Designing a nanobody against a SPOR domain, one mutation at a time

Target, SPOR domain-containing protein from Limnohabitans sp. Bal53: MDSVAPAVSADPSRFDYPDDGRRRVIQVGVFVENSQARSLRQRLLRNGIATLVNVATVQGERSIRIRVGPFTKAAELQSKIDEIKAMGLDARVLTY
Starting nanobody: QVQLQESGGGLVQPGGSLRLSCSASGSLASMSELGWYRQALGKQRELVANIDSDGKTNYIDSVKGRFTISRDNAKNMVYLQMNSLKPEDTAVYFCNAERINSRNLSSSPMYWGQGTQVTVSS

Co-folded model of the target and the binder:
Amino acid sequence: MDSVAPAVSADPSRFDYPDDGRRRVIQVGVFVENSQARSLRQRLLRNGIATLVNVATVQGERSIRIRVGPFTKAAELQSKIDEIKAMGLDARVLTY
Amino acid sequence: QVQLQESGGGLVQPGGSLRLSCSASGSLASMSELGWYRQALGKQRELVANIDSDGKTNYIDSVKGRFTISRDNAKNMVYLQMNSLKPEDTAVYFCNAERINSRNLSSSPMYWGQGTQVTVSS
């Protein structure tokens, strides 16, 4: 049994990101599509943060995945991470 | 809790093909997303491909048109067909599953396999 997941770059608070030309996105979360998720999207929009949204059905329940990006410049990525965290939200970085 | 196990890695010549398989000990139907990541020596783990619960796929640019992700929920399997392999595809490939949370502030639970080595060299 694998008792420890390998370390990945998905920990948004621990590393400076390089300017290596890679695309990165910030995942805010995966939620049931309900009034709370809609309110979160509205709050991001009010703060000037455009979202990438993926909607899917998981065992009959609609889910919404909220991401921000993509970013190719480390400074823009870090600035947006800081904005999202300042709103009290999660900011998991995924590298493409 | 879901356990993931990859297979199908190996040594292949440039231009060759491999099919990676990932078996799960539990139901994959409850996962919001399944994926393959890879990690080359000395590099960060990067996404390769993912597939959501509705079958929508995404690929990183460097593998588009060459790699195909698919899932078989009845068999609890995820596959990655890799064609036209290049030396830069050399890496350990990891199967990944992400579970939906109701509204969690922290990241959704993710499960990882142990990885399978793919080596592309002449």

Residues are numbered sequentially along each chain, not by an antibody scheme. Every structure and every change in binding described here is computed, drawn from how a structure prediction model rates each variant's interface; nothing was measured.

The nanobody sits on a strand-rich face of the target. Val30, Phe31 and Val32 form a greasy strip, with Ala56, Thr57 and Val58 on a neighboring strand. Around them lie several arginines: Arg22, Arg23, Arg65, Arg67 and Arg92. The starting binder answers these with acids. Its Glu33 pairs with target Arg65 and Arg67, Glu98 with Arg65 and Arg92, Glu46 with Arg22, and Asp61 with Arg23. In CDR2, the binder's Asp52, Ser53 and Asp54 hydrogen-bond along the Asn54 to Thr57 stretch, while Ile100 in CDR3 rests on Phe31, Val32 and Ser63.

1. The first design changes asparagine 101 to aspartate, in CDR3. Scoring this mutation suggests essentially unchanged binding to the target, so the starting binder remains the parent. Asn101 has only glancing contact with target Val30, Phe31 and Val32, and Asp101 has no lasting contact at all. The modelled pose also shifts, so the two interfaces are not strictly alike. The new side chain is similar in size and still polar, which may be why little is lost.

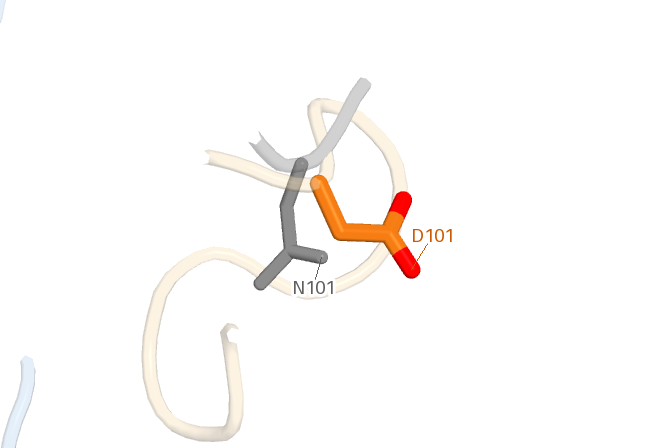
Asparagine 101 to aspartate, old side chain gray and new one orange, with the old binder laid onto the new pose and no target residue close enough to draw. In every panel, a dashed line is a polar contact in that particular model; the description keeps to bonds found in a majority of the models.

2. Next comes serine 32 to aspartate, in CDR1. If the binder carries this mutation, it is predicted to bind the target far less strongly, and the parent stays. Ser32 lightly touches target Val30, Val58 and Arg65. The model cannot place the Asp32 variant reliably, so its contacts are unknown. A likely cost is putting a charge beside two valines, even with an arginine nearby.

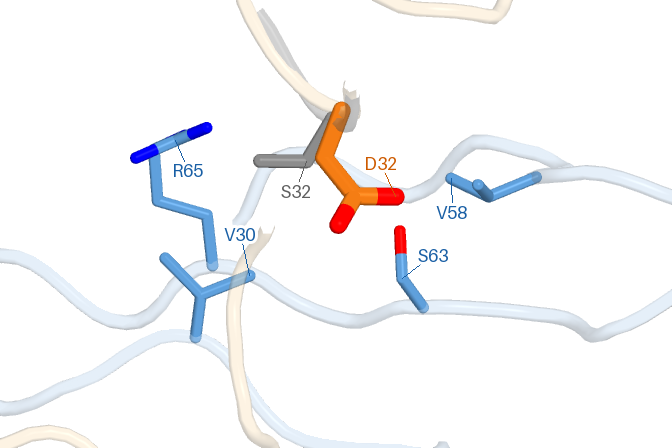
Serine 32 to aspartate, laid onto the earlier design's pose, near target Val30, Val58, Ser63 and Arg65.

3. This design takes serine 107 to isoleucine, late in CDR3. Engineered into the parent, the mutation is predicted to loosen binding to the target, and it is not kept. Ser107 sits at the edge of the interface, brushing target Asp90 and Arg92. No dependable pose emerges for Ile107. A greasy side chain probably suits these two charged neighbors less well than a small polar one.

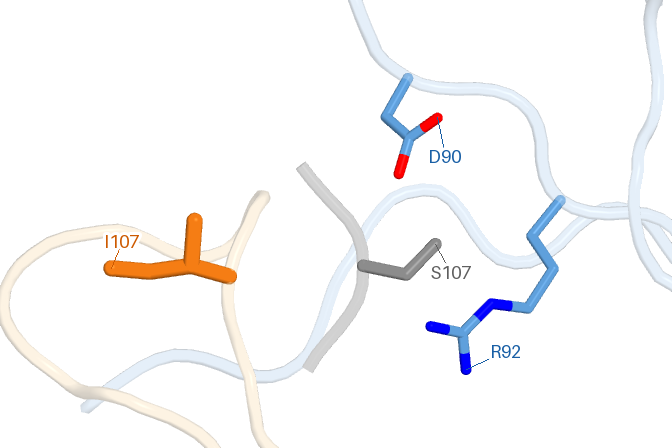
Serine 107 to isoleucine, laid onto the earlier design's pose, beside target Asp90 and Arg92.

4. Asparagine 104 to lysine is another CDR3 mutation. Scoring it suggests poorer binding to the target, and the parent is unchanged. Asn104 makes only slight contact with target Phe31, and the Lys104 variant has no pose firm enough to interpret. So small a contact does not explain the loss; an extra positive charge facing an arginine-rich site may contribute.

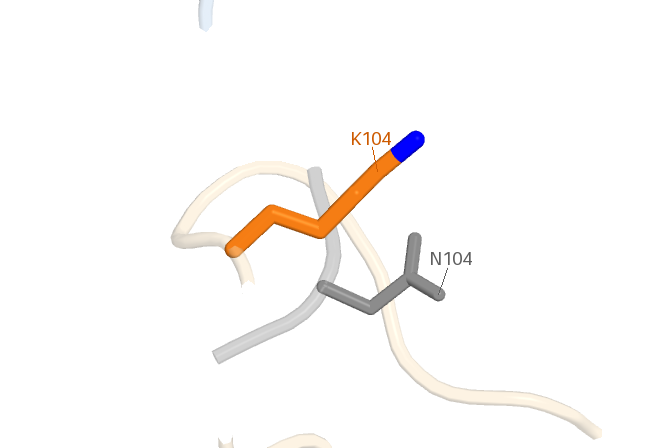
Asparagine 104 to lysine, with no target residue close enough to draw.

5. Position 101 returns, now asparagine to leucine. If the parent is edited this way, it is predicted to bind the target far less strongly, so asparagine stays. Asn101 lies by target Val30, Phe31 and Val32, where a greasy residue might look natural. The model nevertheless finds no settled placement for Leu101. Since aspartate was tolerated here, polarity seems to matter more than matching the greasy strip.

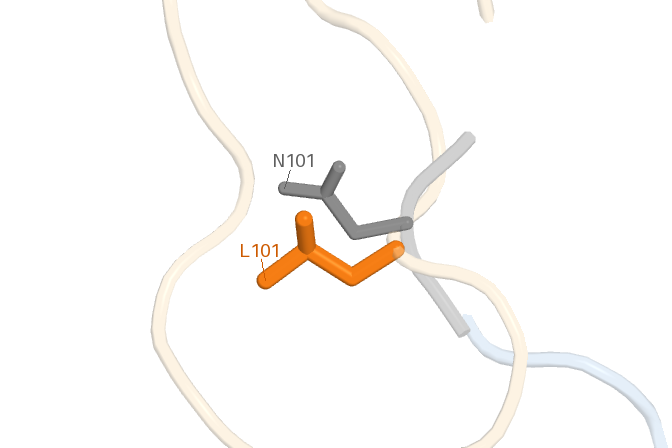
Asparagine 101 to leucine, with no target residue close enough to draw.

6. Aspartate 54 to glutamate lengthens a CDR2 side chain while keeping its charge. Engineered into the parent, it is predicted to loosen binding to the target, and it is dropped. Asp54 packs against target Ala56 and hydrogen-bonds to the backbone of Thr57. The Glu54 model is too uncertain to show what replaces this. The longer side chain may simply fit poorly in a close contact.

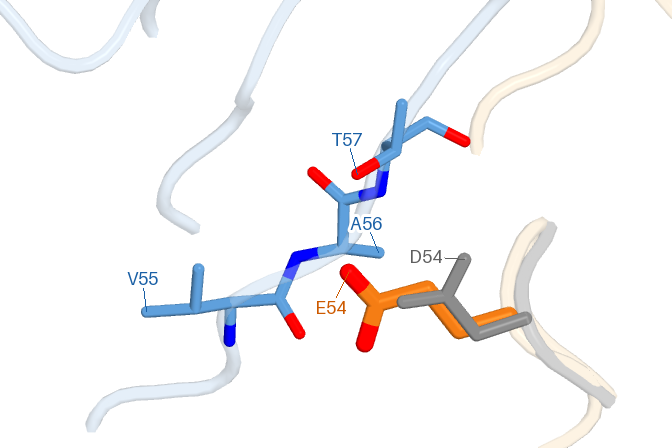
Aspartate 54 to glutamate, laid onto the earlier design's pose, near target Val55, Ala56 and Thr57.

7. One residue earlier, serine 53 becomes aspartate. Scoring the mutation suggests much poorer binding to the target, and the parent carries on. Ser53 hydrogen-bonds to the backbone of target Thr57 and packs on Val58. With Asp53, the predicted complex is no longer trustworthy. A bulkier, charged side chain against a valine is a plausible cause.

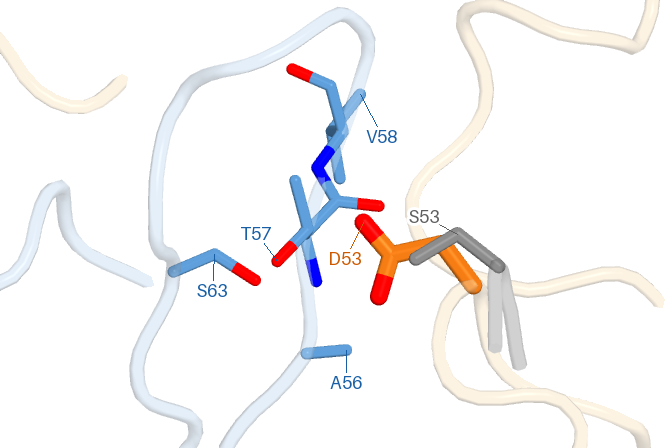
Serine 53 to aspartate, laid onto the earlier design's pose, near target Ala56, Thr57, Val58 and Ser63.

8. Aspartate 52 to glutamate is a further CDR2 lengthening. If the parent is edited this way, it is predicted to bind the target less strongly, so aspartate stays. Asp52 hydrogen-bonds to target Asn54. The variant's pose is too doubtful to tell whether Glu52 keeps that bond. Charge is conserved, so the added length is the likelier problem.

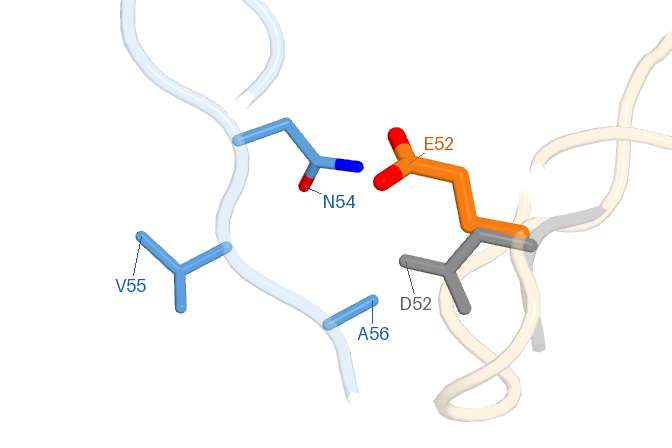
Aspartate 52 to glutamate, laid onto the earlier design's pose, near target Asn54, Val55 and Ala56.

9. Position 101 is tried once more, asparagine to tyrosine. Engineered into the parent, this mutation is predicted to loosen binding to the target markedly, and it is not carried forward. Asn101 touches target Val30, Phe31 and Val32 only lightly, and the model offers no convincing arrangement for Tyr101. A large aromatic ring is probably too bulky for this spot.

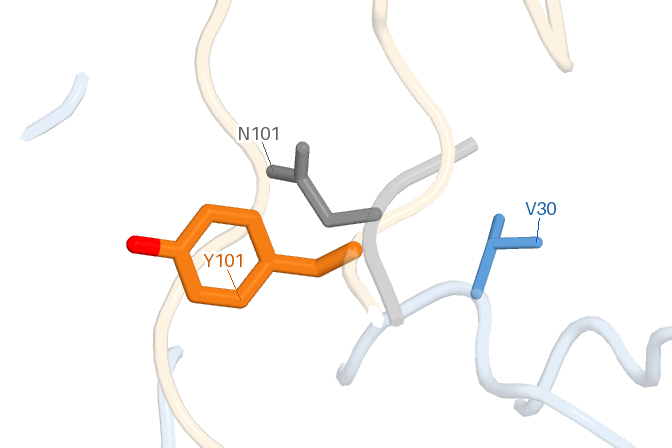
Asparagine 101 to tyrosine, with target Val30 drawn.

10. Aspartate 54 now becomes serine, shorter and uncharged. Scoring this mutation suggests much poorer binding to the target, and the parent keeps its aspartate. At stake are the packing on target Ala56 and the hydrogen bond to the backbone of Thr57; the Ser54 variant has no pose clear enough to show their fate. With glutamate also disfavored, both the charge and the length of aspartate appear to matter.

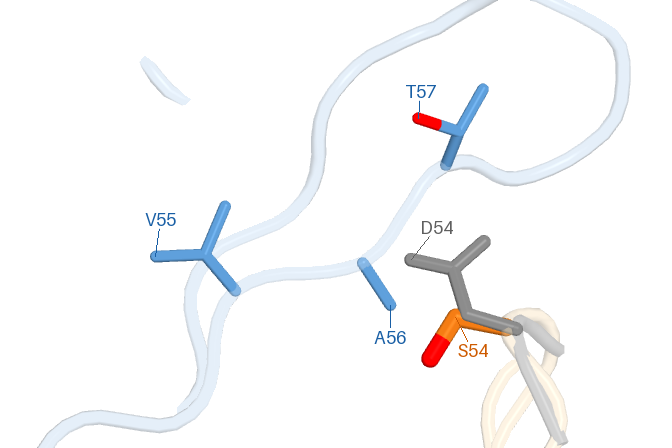
Aspartate 54 to serine, laid onto the earlier design's pose, near target Val55, Ala56 and Thr57.

11. Tyrosine 59 to asparagine lies at the end of CDR2. If the parent is edited this way, it is predicted to bind the target more strongly, and the variant becomes the new parent. Neither Tyr59 nor Asn59 has a lasting contact with the target, so the contacts do not explain the gain.

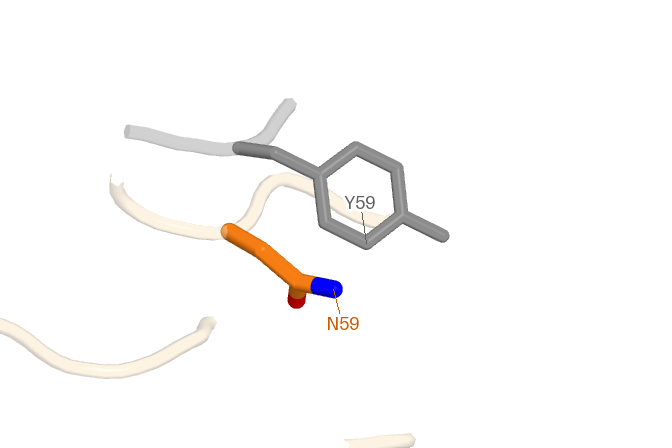
Tyrosine 59 to asparagine, with no target residue close enough to draw.

12. On this new parent, serine 53 is changed to asparagine. Engineered in, the mutation is predicted to loosen binding to the target, and serine is retained. Ser53 again bonds to the backbone of target Thr57 and packs on Val58, while Asn53 yields no reliable pose. Asparagine is uncharged, so charge alone cannot account for the losses at this position; extra size is common to both replacements.

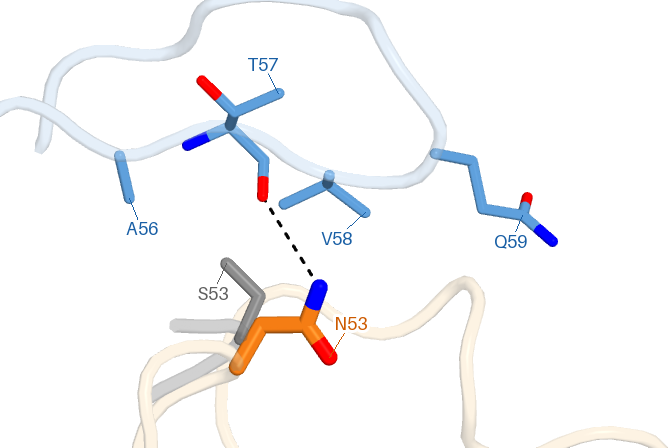
Serine 53 to asparagine, near target Ala56, Thr57, Val58 and Gln59.

13. Serine 102 to arginine puts a long, positive side chain in CDR3. Scoring the mutation suggests much better binding to the target, and it joins the parent. Ser102 only grazes target Val32, whereas Arg102 forms a salt bridge with Glu61. Elsewhere, Tyr37 gains a hydrogen bond to Arg92 and Ser107 packs on Asp90, while Asp54 loses its bond to the Thr57 backbone. The new pairing of opposite charges is the likeliest source of the gain.

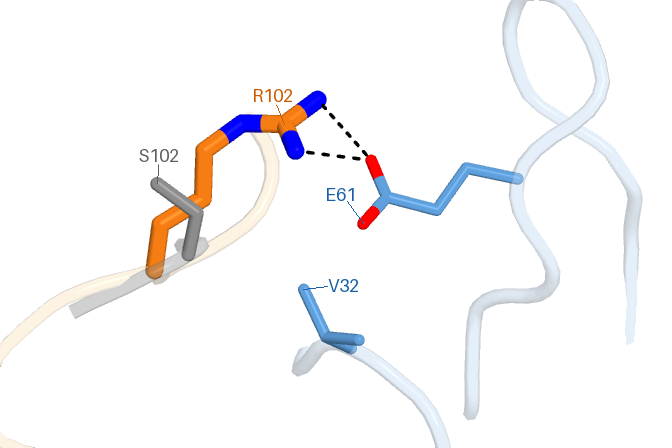
Serine 102 to arginine, near target Val32 and Glu61.

14. Isoleucine 100 to alanine trims a greasy CDR3 side chain. If the parent is edited this way, it is predicted to bind the target more strongly, and alanine is carried forward. Ile100 packs on target Phe31, Val32, Val58 and Ser63; Ala100 gives up the last two and rests on Val30, Phe31 and Val32. Asp54 regains its bond to the Thr57 backbone and Ser32 gains one to Ser63, though Glu98 loses its salt bridge with Arg65. The smaller residue may let the surrounding loops settle better.

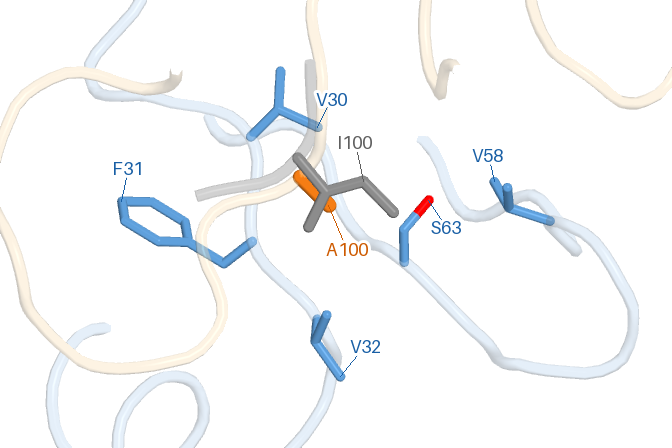
Isoleucine 100 to alanine, near target Val30, Phe31, Val32, Val58 and Ser63.

15. Glutamate 33 to glutamine, in CDR1, removes a charge and little else. Engineered into the parent, it is predicted to loosen binding to the target, so glutamate stays. Glu33 packs on target Arg65 and forms a salt bridge with it; Gln33 keeps only a hydrogen bond. Ser32 also loses its bond to Ser63. Losing the negative charge opposite an arginine is the probable reason.

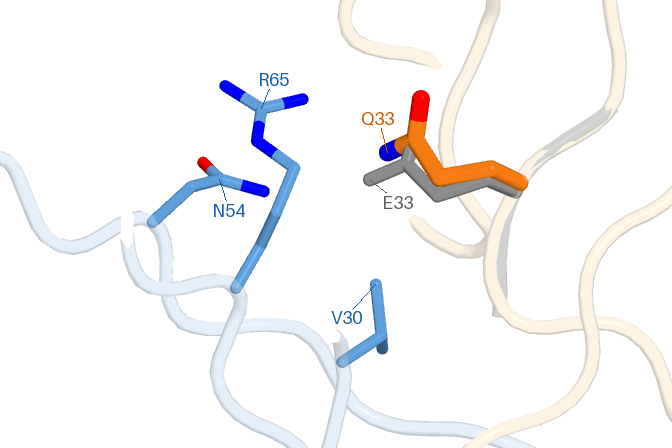
Glutamate 33 to glutamine, near target Val30, Asn54 and Arg65.

16. Asparagine 58 to aspartate adds a charge in CDR2. Scoring this mutation suggests better binding to the target, and it is kept. Asn58 barely meets target Arg65 and Tyr96, while Asp58 packs on Tyr96 and hydrogen-bonds to it. Leu105 loses its packing on Leu40. The firmer contact with Tyr96 probably outweighs that loss.

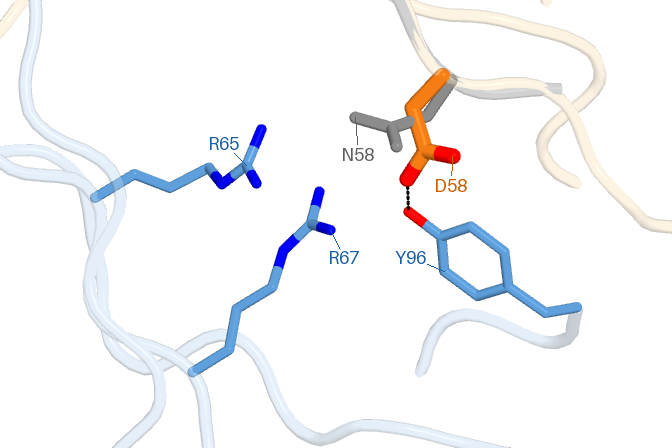
Asparagine 58 to aspartate, near target Arg65, Arg67 and Tyr96.

The overall best is this last design, carrying asparagine 59, arginine 102, alanine 100 and aspartate 58. It is predicted to bind far better than the starting nanobody, with a confidently modelled interface.

Final nanobody: QVQLQESGGGLVQPGGSLRLSCSASGSLASMSELGWYRQALGKQRELVANIDSDGKTDNIDSVKGRFTISRDNAKNMVYLQMNSLKPEDTAVYFCNAERANRRNLSSSPMYWGQGTQVTVSS

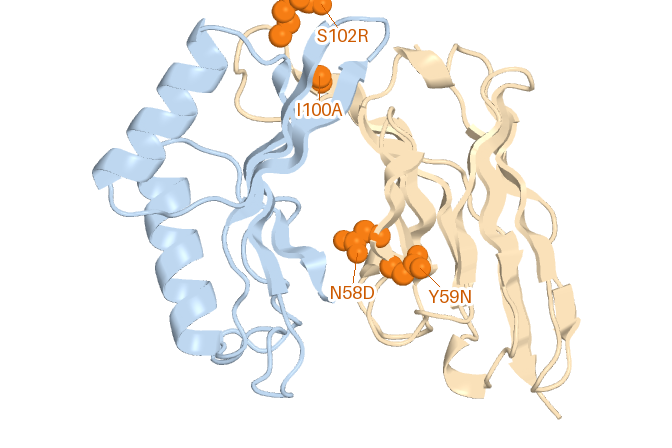
The whole final complex, target pale blue and binder pale orange, with the side chains that differ from the start as orange spheres.

What does this target want from a binder? The predictions favor acids facing its arginines: Glu33 toward Arg65, Glu98 toward Arg92, Glu46 toward Arg22 and Asp61 toward Arg23. Only Glu33 was tested, and there even neutral glutamine was disfavored. The reverse pairing works at position 102, where a binder arginine reaches target Glu61.

CDR2 calls for compact, exact side chains. Aspartate is favored at 52 and 54, where glutamate fared worse, and serine at 53, where both larger replacements did. Aspartate at 58 suits Tyr96. Asparagine at 59 also helps, for reasons the contacts leave open.

Against the Val30 to Val32 strip, bigger and greasier is not better. Alanine is preferred to isoleucine at 100, and position 101 accepts asparagine or aspartate but not leucine or tyrosine. The predictions also advise against a charge at 32, a greasy residue at 107 and a lysine at 104, though each rests on a single variant without a reliable pose.